# A nanobody against a DUF1801 domain-containing protein

The target was a DUF1801 domain-containing protein from a Phycisphaerales bacterium.

Target sequence: MAKMVATKSADPDAFMRDLDHPHKELAQAVRRAIRAADKSLVEGVKWNAPSFQHHGDDRITLNLSAKDCVRVIFHCGAKPPKTKPKAPIVDQESAVLEWPSNDRAIMTFPSAEVFMAHKKELAEMVKKWIEATA

Starting nanobody, numbered sequentially along its chain: QVQLQESGGGLVQAGGSLRLSCAASGSTSNIKLMGWYRQAPGKQREFVAISTSSGDIYAGSVKGRFTISRDNAKNTVYLQMNSLEPEDTAVYYCNVVRIVNLYWGQGTQVTVSA

Here is the predicted structure of the unmutated complex.
């Protein structure tokens, strides 16, 4: 926060360039994987991290608040629909995937090795999430 | 909250073996990832191995020499370290990911003498 106030830019490349994080290179690799998985996404900066929008709504946002991992948050935006799904909105299993709620999923990458082993699962989740929340 | 207790570190000659243990206690249901990292003096903490439901993942520097294993009934992860080299000298840390939170042990020292 105070230590990391380098820019309020909407430019995610500038944000990442100025970022002081032990897993900065891992976060950059995660960004590339998300962009590659769905070319329609528009990347910006929200909640002090890169965030990917589909049709103007944030859907996939990195969480860089912890120094010891990179997280990818799959969500329904700042003001999600009032009606909650009865089951997880995407049918996906992964050792790195957890579901705090039926419409919010999190992938946690504590190392580059774990990310590389699950990179295909991240790409699949991106595609499924954008389709399910479109 | 998850509490982690490491054990099994010590001093060993090059070529020797050690077995590290890490027992998790507290709120331990649904732990998906349990693993080991290490930190040598003056270096960043680095990945060693992690046990997942879909398989075990190792750092390239320890493949073939180290074996991770897990006893889910005891919520305990083990690291069998064979053919130890002086470069393996480090504090070894247990790591658990549970409900998106990372938990770390206090570390156990492994010293490999020539």
């Amino acid at each position: 926060m105070a230590k990391m106030v380098a820019t309020k830019s909407a430019d995610p490349d500038a944000f990442m360039r100025d970022l002081d994080h032990p897993h900065k290179e891992l976060a950059q690799a995660v960004r590339r994987a998300i962009r590659a998985a769905d070319k329609s996404l528009v990347e910006g900066v929200k909640w002090n991290a890169p965030s990917f929008q589909h049709h103007g709504d944030d859907r996939i946002t990195l969480n860089l608040s912890a120094k010891d991992c990179v997280r990818v948050i799959f969500h329904c935006g700042a003001k999600p629909p009032k009606t909650k799904p009865k089951a997880p909105i995407v049918d996906q299993e992964s050792a790195v995937l957890e579901w705090p709620s039926n419409d919010r999923a999190i992938m946690t990458f504590p190392s580059a090795e774990v990310f590389m082993a699950h990179k295909k699962e991240l790409a699949e989740m991106v595609k499924k999430w954008i389709e399910a929340t479109a | 909250q998850v509490q982690l207790q490491e054990s099994g570190g010590g001093l060993v000659q090059a070529g020797g073996s050690l077995r590290l243990s890490c027992a998790a206690s507290g709120s331990t249901s649904n732990i998906k990832l349990m693993g080991w990292y290490r930190q040598a003096p003056g270096k960043q903490r680095e990945f060693v191995a992690i046990s997942t439901s879909s398989g075990d993942i190792y750092a390239g520097s320890v493949k073939g020499r180290f074996t991770i294993s897990r006893d889910n009934a005891k919520n305990t992860v083990y690291l069998q370290m064979n053919s130890l080299e002086p470069e393996d000298t480090a504090v070894y840390y247990c790591n658990v990911v549970r409900i998106v939170n990372l938990y770390w042990g206090q570390g156990t020292q492994v010293t490999v003498s020539a």

All structures and binding effects described here were computed, and none was measured.

## CDR3 and the neighbouring loops

What L33V/L102Q did was reduce predicted binding relative to the starting nanobody, the initial template. L33 in CDR1 had rested against target A95, and L102 in CDR3 against target D68 and C69. Both changes removed nonpolar surface, but the mutant could not be placed reliably, and neither could be singled out.

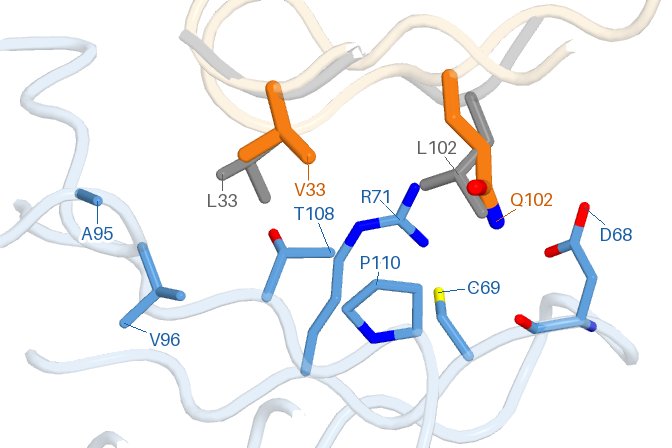
L33V/L102Q laid onto the earlier pose near target A95, D68 and C69, with old side chains gray, new ones orange and target residues blue. The close-ups each come from a single predicted structure, whose polar contacts are dashed; some don't hold up in repeat predictions, and the text doesn't count them.

For this binder, L102Y was predicted to hinder binding. The leucine's fit against target D68 and C69 gave way to an uncertain pose, perhaps because this loop accommodated a broad, rigid ring poorly.

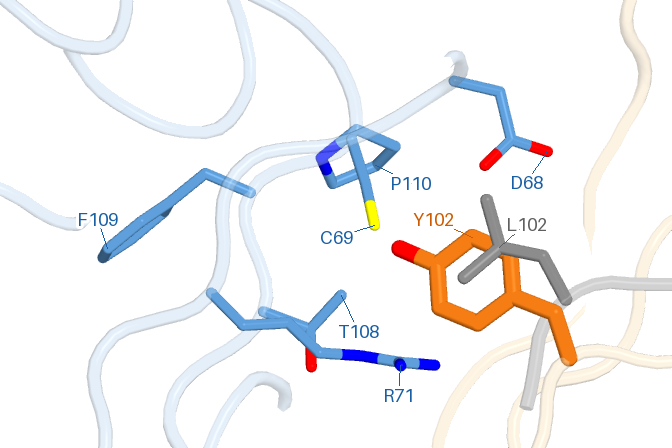
L102Y with target D68, C69 and R71.

The modelled interaction of the I50N/T52K mutant lost strength against the template. In CDR2, I50 had lain against V114 of the target helix, while T52 only grazed target A95. A polar amide and a positive charge may have suited these nonpolar neighbours badly, although no dependable pose emerged to show it.

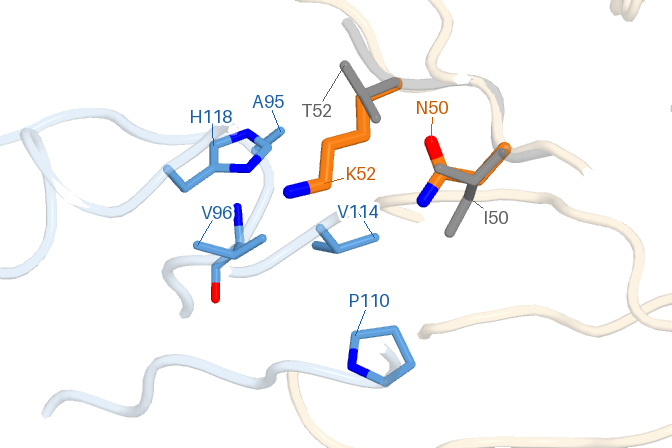
I50N/T52K laid onto the earlier pose near target A95, V114 and H118.

Per the model, V100L greatly boosted affinity, and this mutant became the template. V100 had formed backbone hydrogen bonds with target R71 and E98 and packed against target E98 and I106, whereas the leucine merely brushed R71. New contacts appeared nearby: binder V97 met target P110, and the backbones of binder R98 and I99 bonded to target R71. The benefit therefore seemed to come from a resettling of CDR3 more than from the leucine's own contacts.

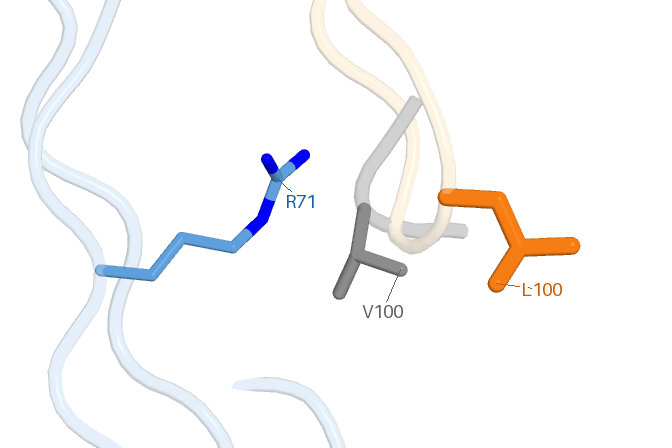
V100L beside target R71, with the old binder laid onto the new pose.

## CDR2, CDR1 and the target helix

The effect of I50L/A59Y/L100F was a sharp fall in predicted binding. I50 had packed on target V114, while A59 and L100 had only skimmed target E113 and R71, respectively. The added aromatic rings might have crowded the interface, but the mutant's placement was too uncertain to tell.

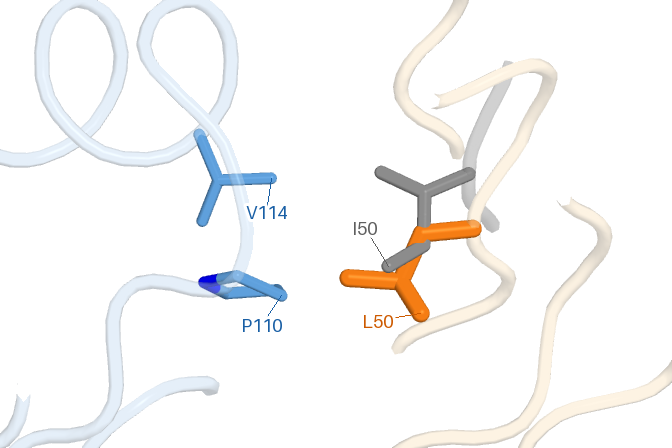
The I50L change with target P110 and V114.

In this nanobody, T52E/G55Q helped predicted binding, and both changes entered the template. Where T52 had hardly reached target A95, E52 packed against target A95 and H118 and hydrogen-bonded to the histidine. Q55 lightly touched target A117 and H118, where glycine had made no lasting contact. A carboxylate is a good partner for a histidine ring, making glutamate the likelier contributor, though it was never tested alone.

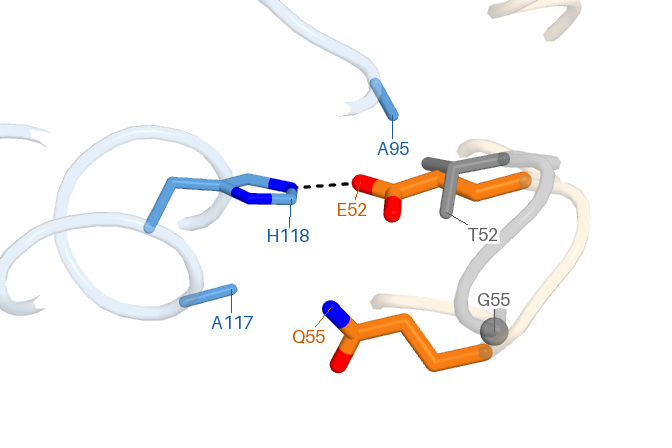
T52E/G55Q with target A95, A117 and H118.

The interaction computed for L33T/I57V/Y58F was far weaker than the template's. I57 had covered target E113, V114 and A117, while L33 had grazed target A95 and V96, and Y58 target E113. Shortening the isoleucine could have uncovered the helix, but with several changes and no reliable pose this remained conjecture.

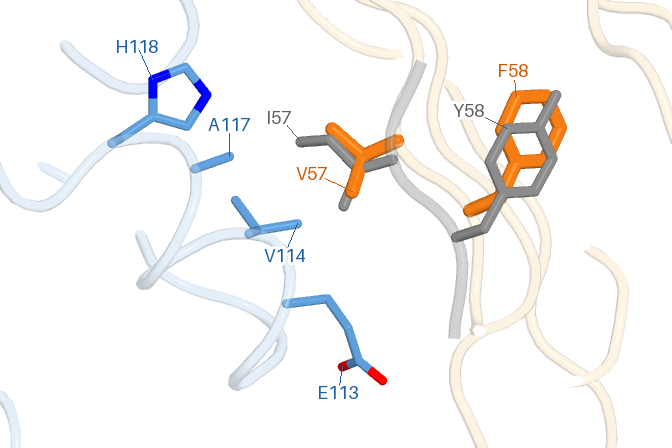
I57V/Y58F with target E113, V114, A117 and H118.

According to the model, K32L lowered affinity severely. K32 in CDR1 had laid its chain against target A95 and donated a hydrogen bond to the backbone of target L97. Leucine kept the hydrocarbon character but had no side-chain donor, and the mutant found no convincing pose, suggesting that the lysine's amino group helped anchor the loop.

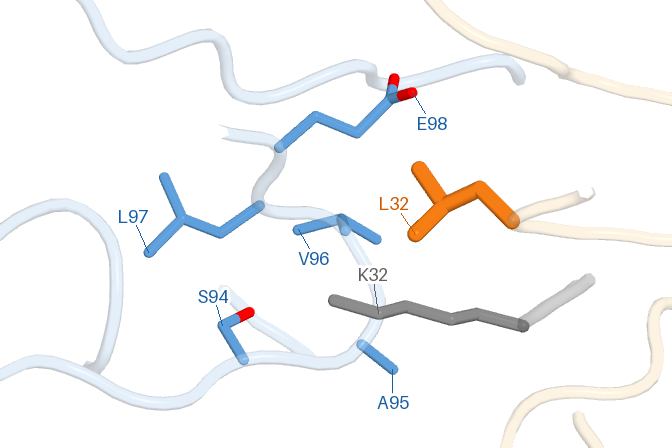
K32L with target A95, L97 and E98.

## The target helix and the patch around P110

What Q55G/V97W/L102A did was weaken predicted binding. Binder W97 kept the valine's contacts with target T108 and P110 and also reached target D68, C69 and R71. However, G55 gave up the light touch on target A117 and H118, and A102 no longer met target D68 and C69.

Elsewhere, binder R45 gained a salt bridge to target D68, and binder L33 and L100 gained packing on target V96 and I106, respectively. Binder I50, E52 and I99 lost theirs on target V114, H118 and I106. The interface appeared to have shifted, and the loss could not be assigned to one change.

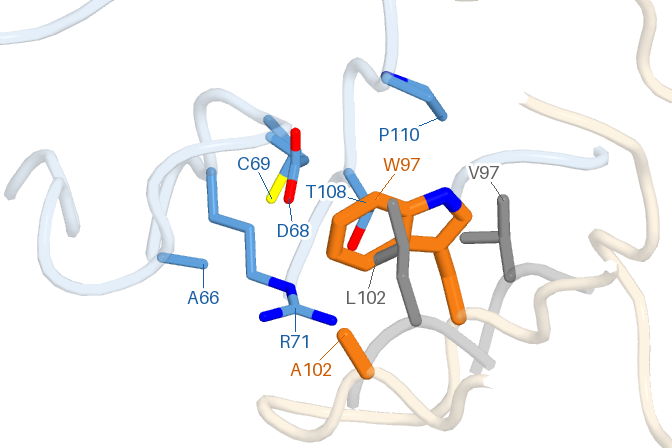
V97W/L102A with target D68, C69, R71, T108 and P110.

For this binder, I57L was expected to hinder binding. Leucine still lay against target V114 and A117 but lost the isoleucine's packing on target E113. Because the two residues are isomers, the position of the branch probably mattered more than size.

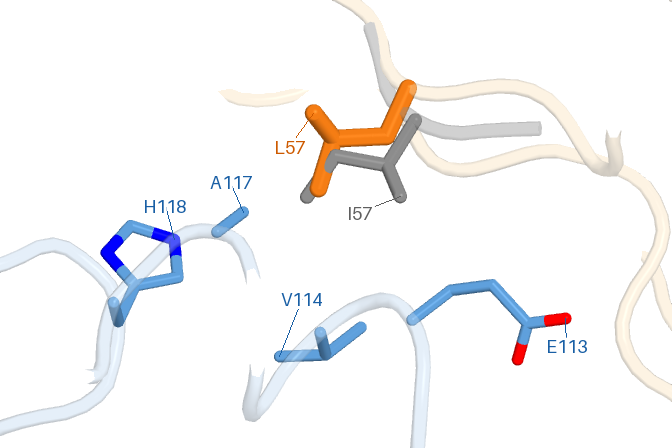
I57L with target E113, V114 and A117.

The A59K mutant roughly kept the template's predicted binding strength and was not carried forward. Like alanine, lysine only skimmed target E113. No salt bridge formed, so the opposite charges apparently offered little at this edge of the interface.

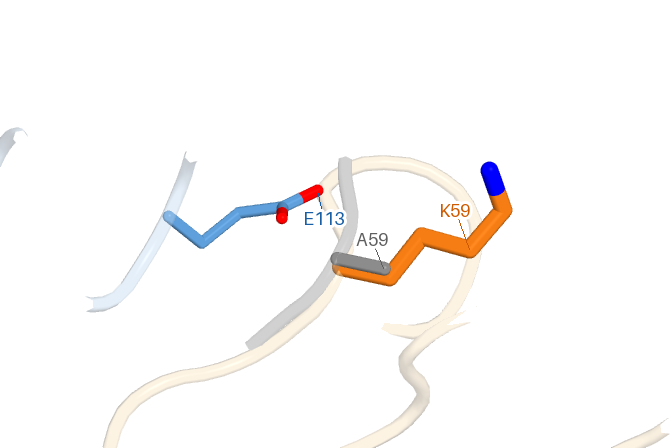
A59K beside target E113.

Per the model, L102I probably left affinity about the same, and leucine was retained. Isoleucine packed against target D68 and C69 as leucine had, suggesting that this site was less particular about branching than binder position 57.

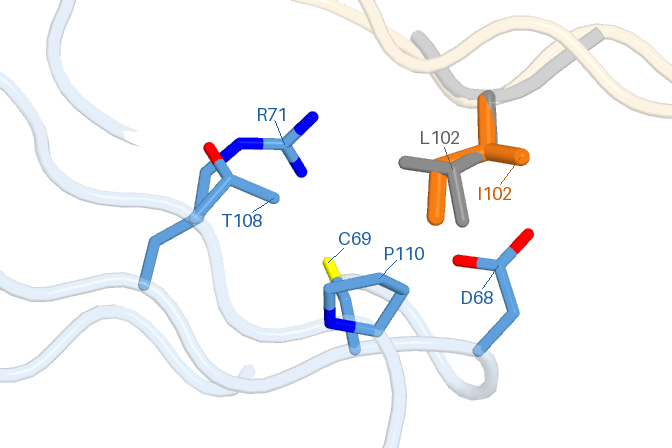
L102I with target D68 and C69.

The net effect of I50V/V97W/I99G was to boost predicted binding, and the mutant became the template. W97 added target C69 to the valine's contacts with target T108 and P110. V50 barely reached target V114, and G99 gave up the isoleucine's backbone bonds to target R71 and E98 and its packing on target E98, P100 and I106.

In exchange, binder K32 formed a salt bridge with target E98, and binder L100 packed on that glutamate and made a backbone bond to target R71. Binder R98 lost its backbone bond to target R71, L102 its packing on target C69, and W104 its hydrogen bond to target D68. Glycine may have let CDR3 settle around the bulky tryptophan, but no change was isolated, and V97W had also appeared in a mutant predicted to bind less well.

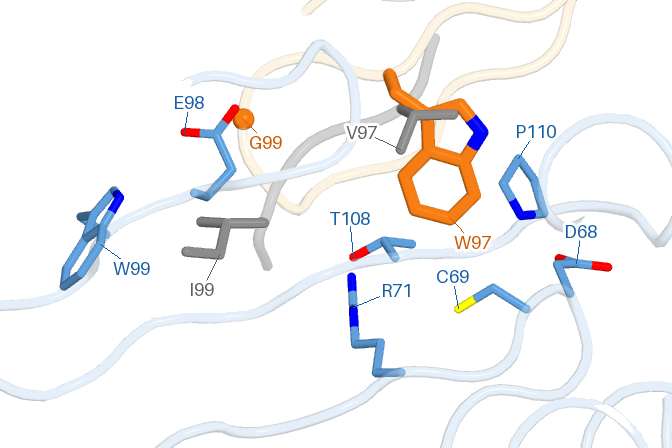
V97W/I99G with target C69, R71, E98, T108 and P110.

## Around target E98 and D68

In this nanobody, K32A/G99T/L100A greatly hindered predicted binding. A32 only grazed target A95, having lost the hydrogen bond to target L97 and the salt bridge to target E98. T99, like glycine, scarcely touched E98. A100 kept the backbone bond to target R71 and the packing on E98, and added a backbone bond to E98, but lost target I106. Binder W104 regained its bond to target D68. The missing lysine was a plausible cause, given K32L, although the other changes may have contributed.

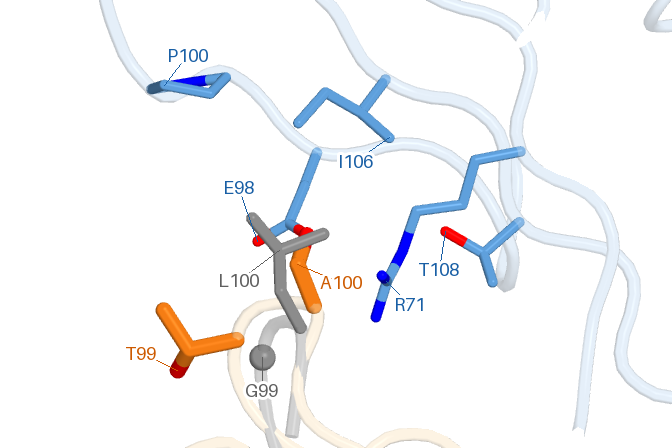
G99T/L100A with target R71, E98 and I106.

The modelled interaction of the L100I mutant lost strength against the template. Isoleucine preserved the backbone bond to target R71 and the packing on target E98 and I106. Binder K32 even gained packing on E98, and binder W104 packed on and bonded to target D68, so the contacts did not explain the decline. Isoleucine and the original valine both branch next to the backbone, which may have restricted the loop.

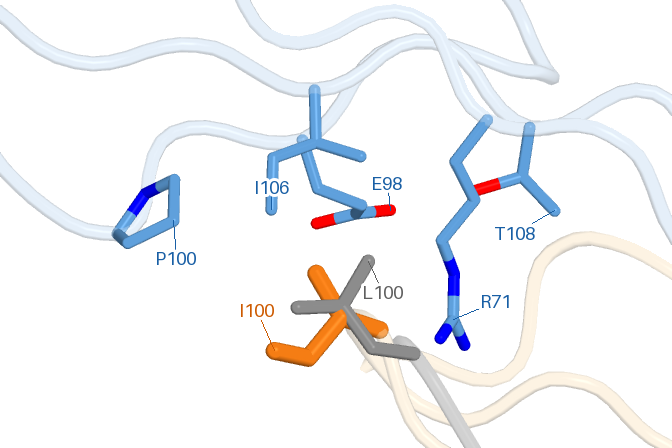
L100I with target R71, E98 and I106.

The model indicated that K32R probably lowered affinity. Arginine kept the salt bridge to target E98 and packed against it, but lost the packing on target A95 and bonded to the backbone of A95 instead of target L97. Positive charge alone thus seemed insufficient, and lysine's slimmer tip apparently fitted this loop better.

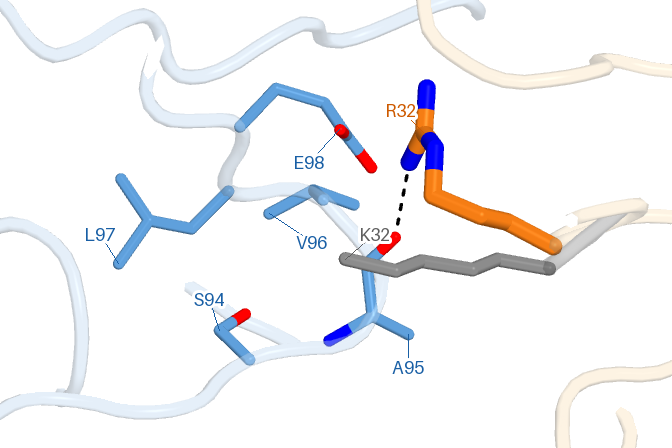
K32R with target A95, L97 and E98.

What L102R did was leave predicted binding essentially as it was, so the template stood. Arginine kept the leucine's packing on target D68 and added a salt bridge and a hydrogen bond to that residue's backbone. The cost of taking charged groups out of water may have offset these gains.

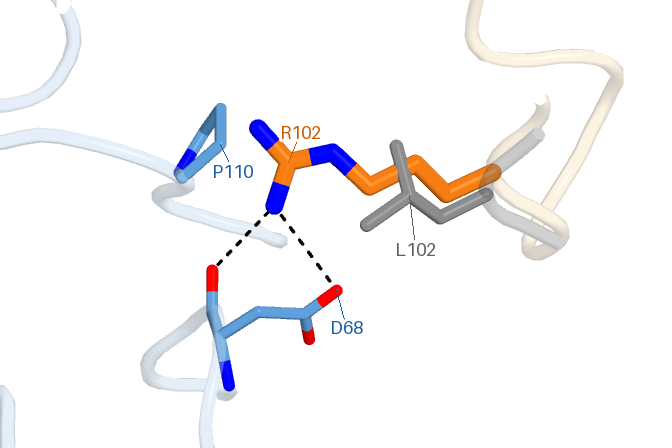
L102R with target D68 and P110.

## The whole interface

The best design carried I50V/T52E/G55Q/V97W/I99G/V100L. It had a confidently modelled interface and was predicted to bind far better than the starting nanobody.

Final sequence: QVQLQESGGGLVQAGGSLRLSCAASGSTSNIKLMGWYRQAPGKQREFVAVSESSQDIYAGSVKGRFTISRDNAKNTVYLQMNSLEPEDTAVYYCNVWRGLNLYWGQGTQVTVSA

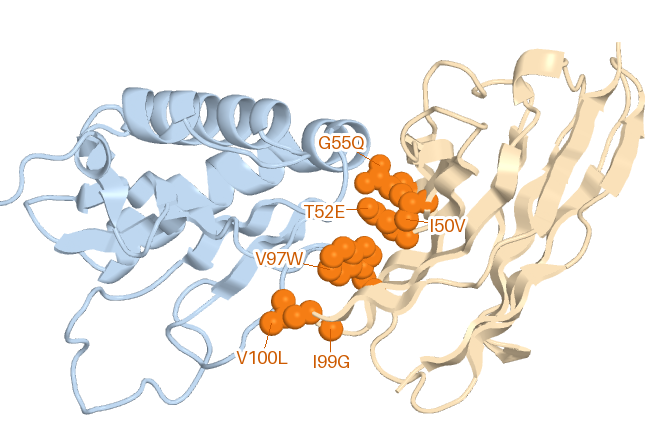
The final complex, with the target pale blue, the binder pale orange and side chains that differ from the start as orange spheres.

The predictions favored lysine at binder position 32, lying along target A95 and linking the backbone of target L97 with the charge of target E98. On the target helix, they favored isoleucine at binder position 57 over E113, V114 and A117. Glutamate at binder position 52, introduced together with Q55, supplied a hydrogen-bond partner for target H118. Binder L33 on target A95, Y37 bonded to the backbone of target P110, and F47 against target S111, E113 and V114 completed this surface, although none was varied alone.

In CDR3, the predictions favored leucine at position 100, beside target R71, E98 and I106. Tryptophan at binder position 97 covered target C69, T108 and P110, but was favored only in combination with V50 and G99. Binder position 102 accepted leucine, isoleucine or arginine against target D68.

The single changes to avoid, by these predictions, were leucine or arginine at binder position 32, leucine at 57, valine or isoleucine at 100, and tyrosine at 102. Added positive charge at 59 or 102 brought no clear predicted benefit, and at the sensitive positions even a close chemical relative was a poorer substitute.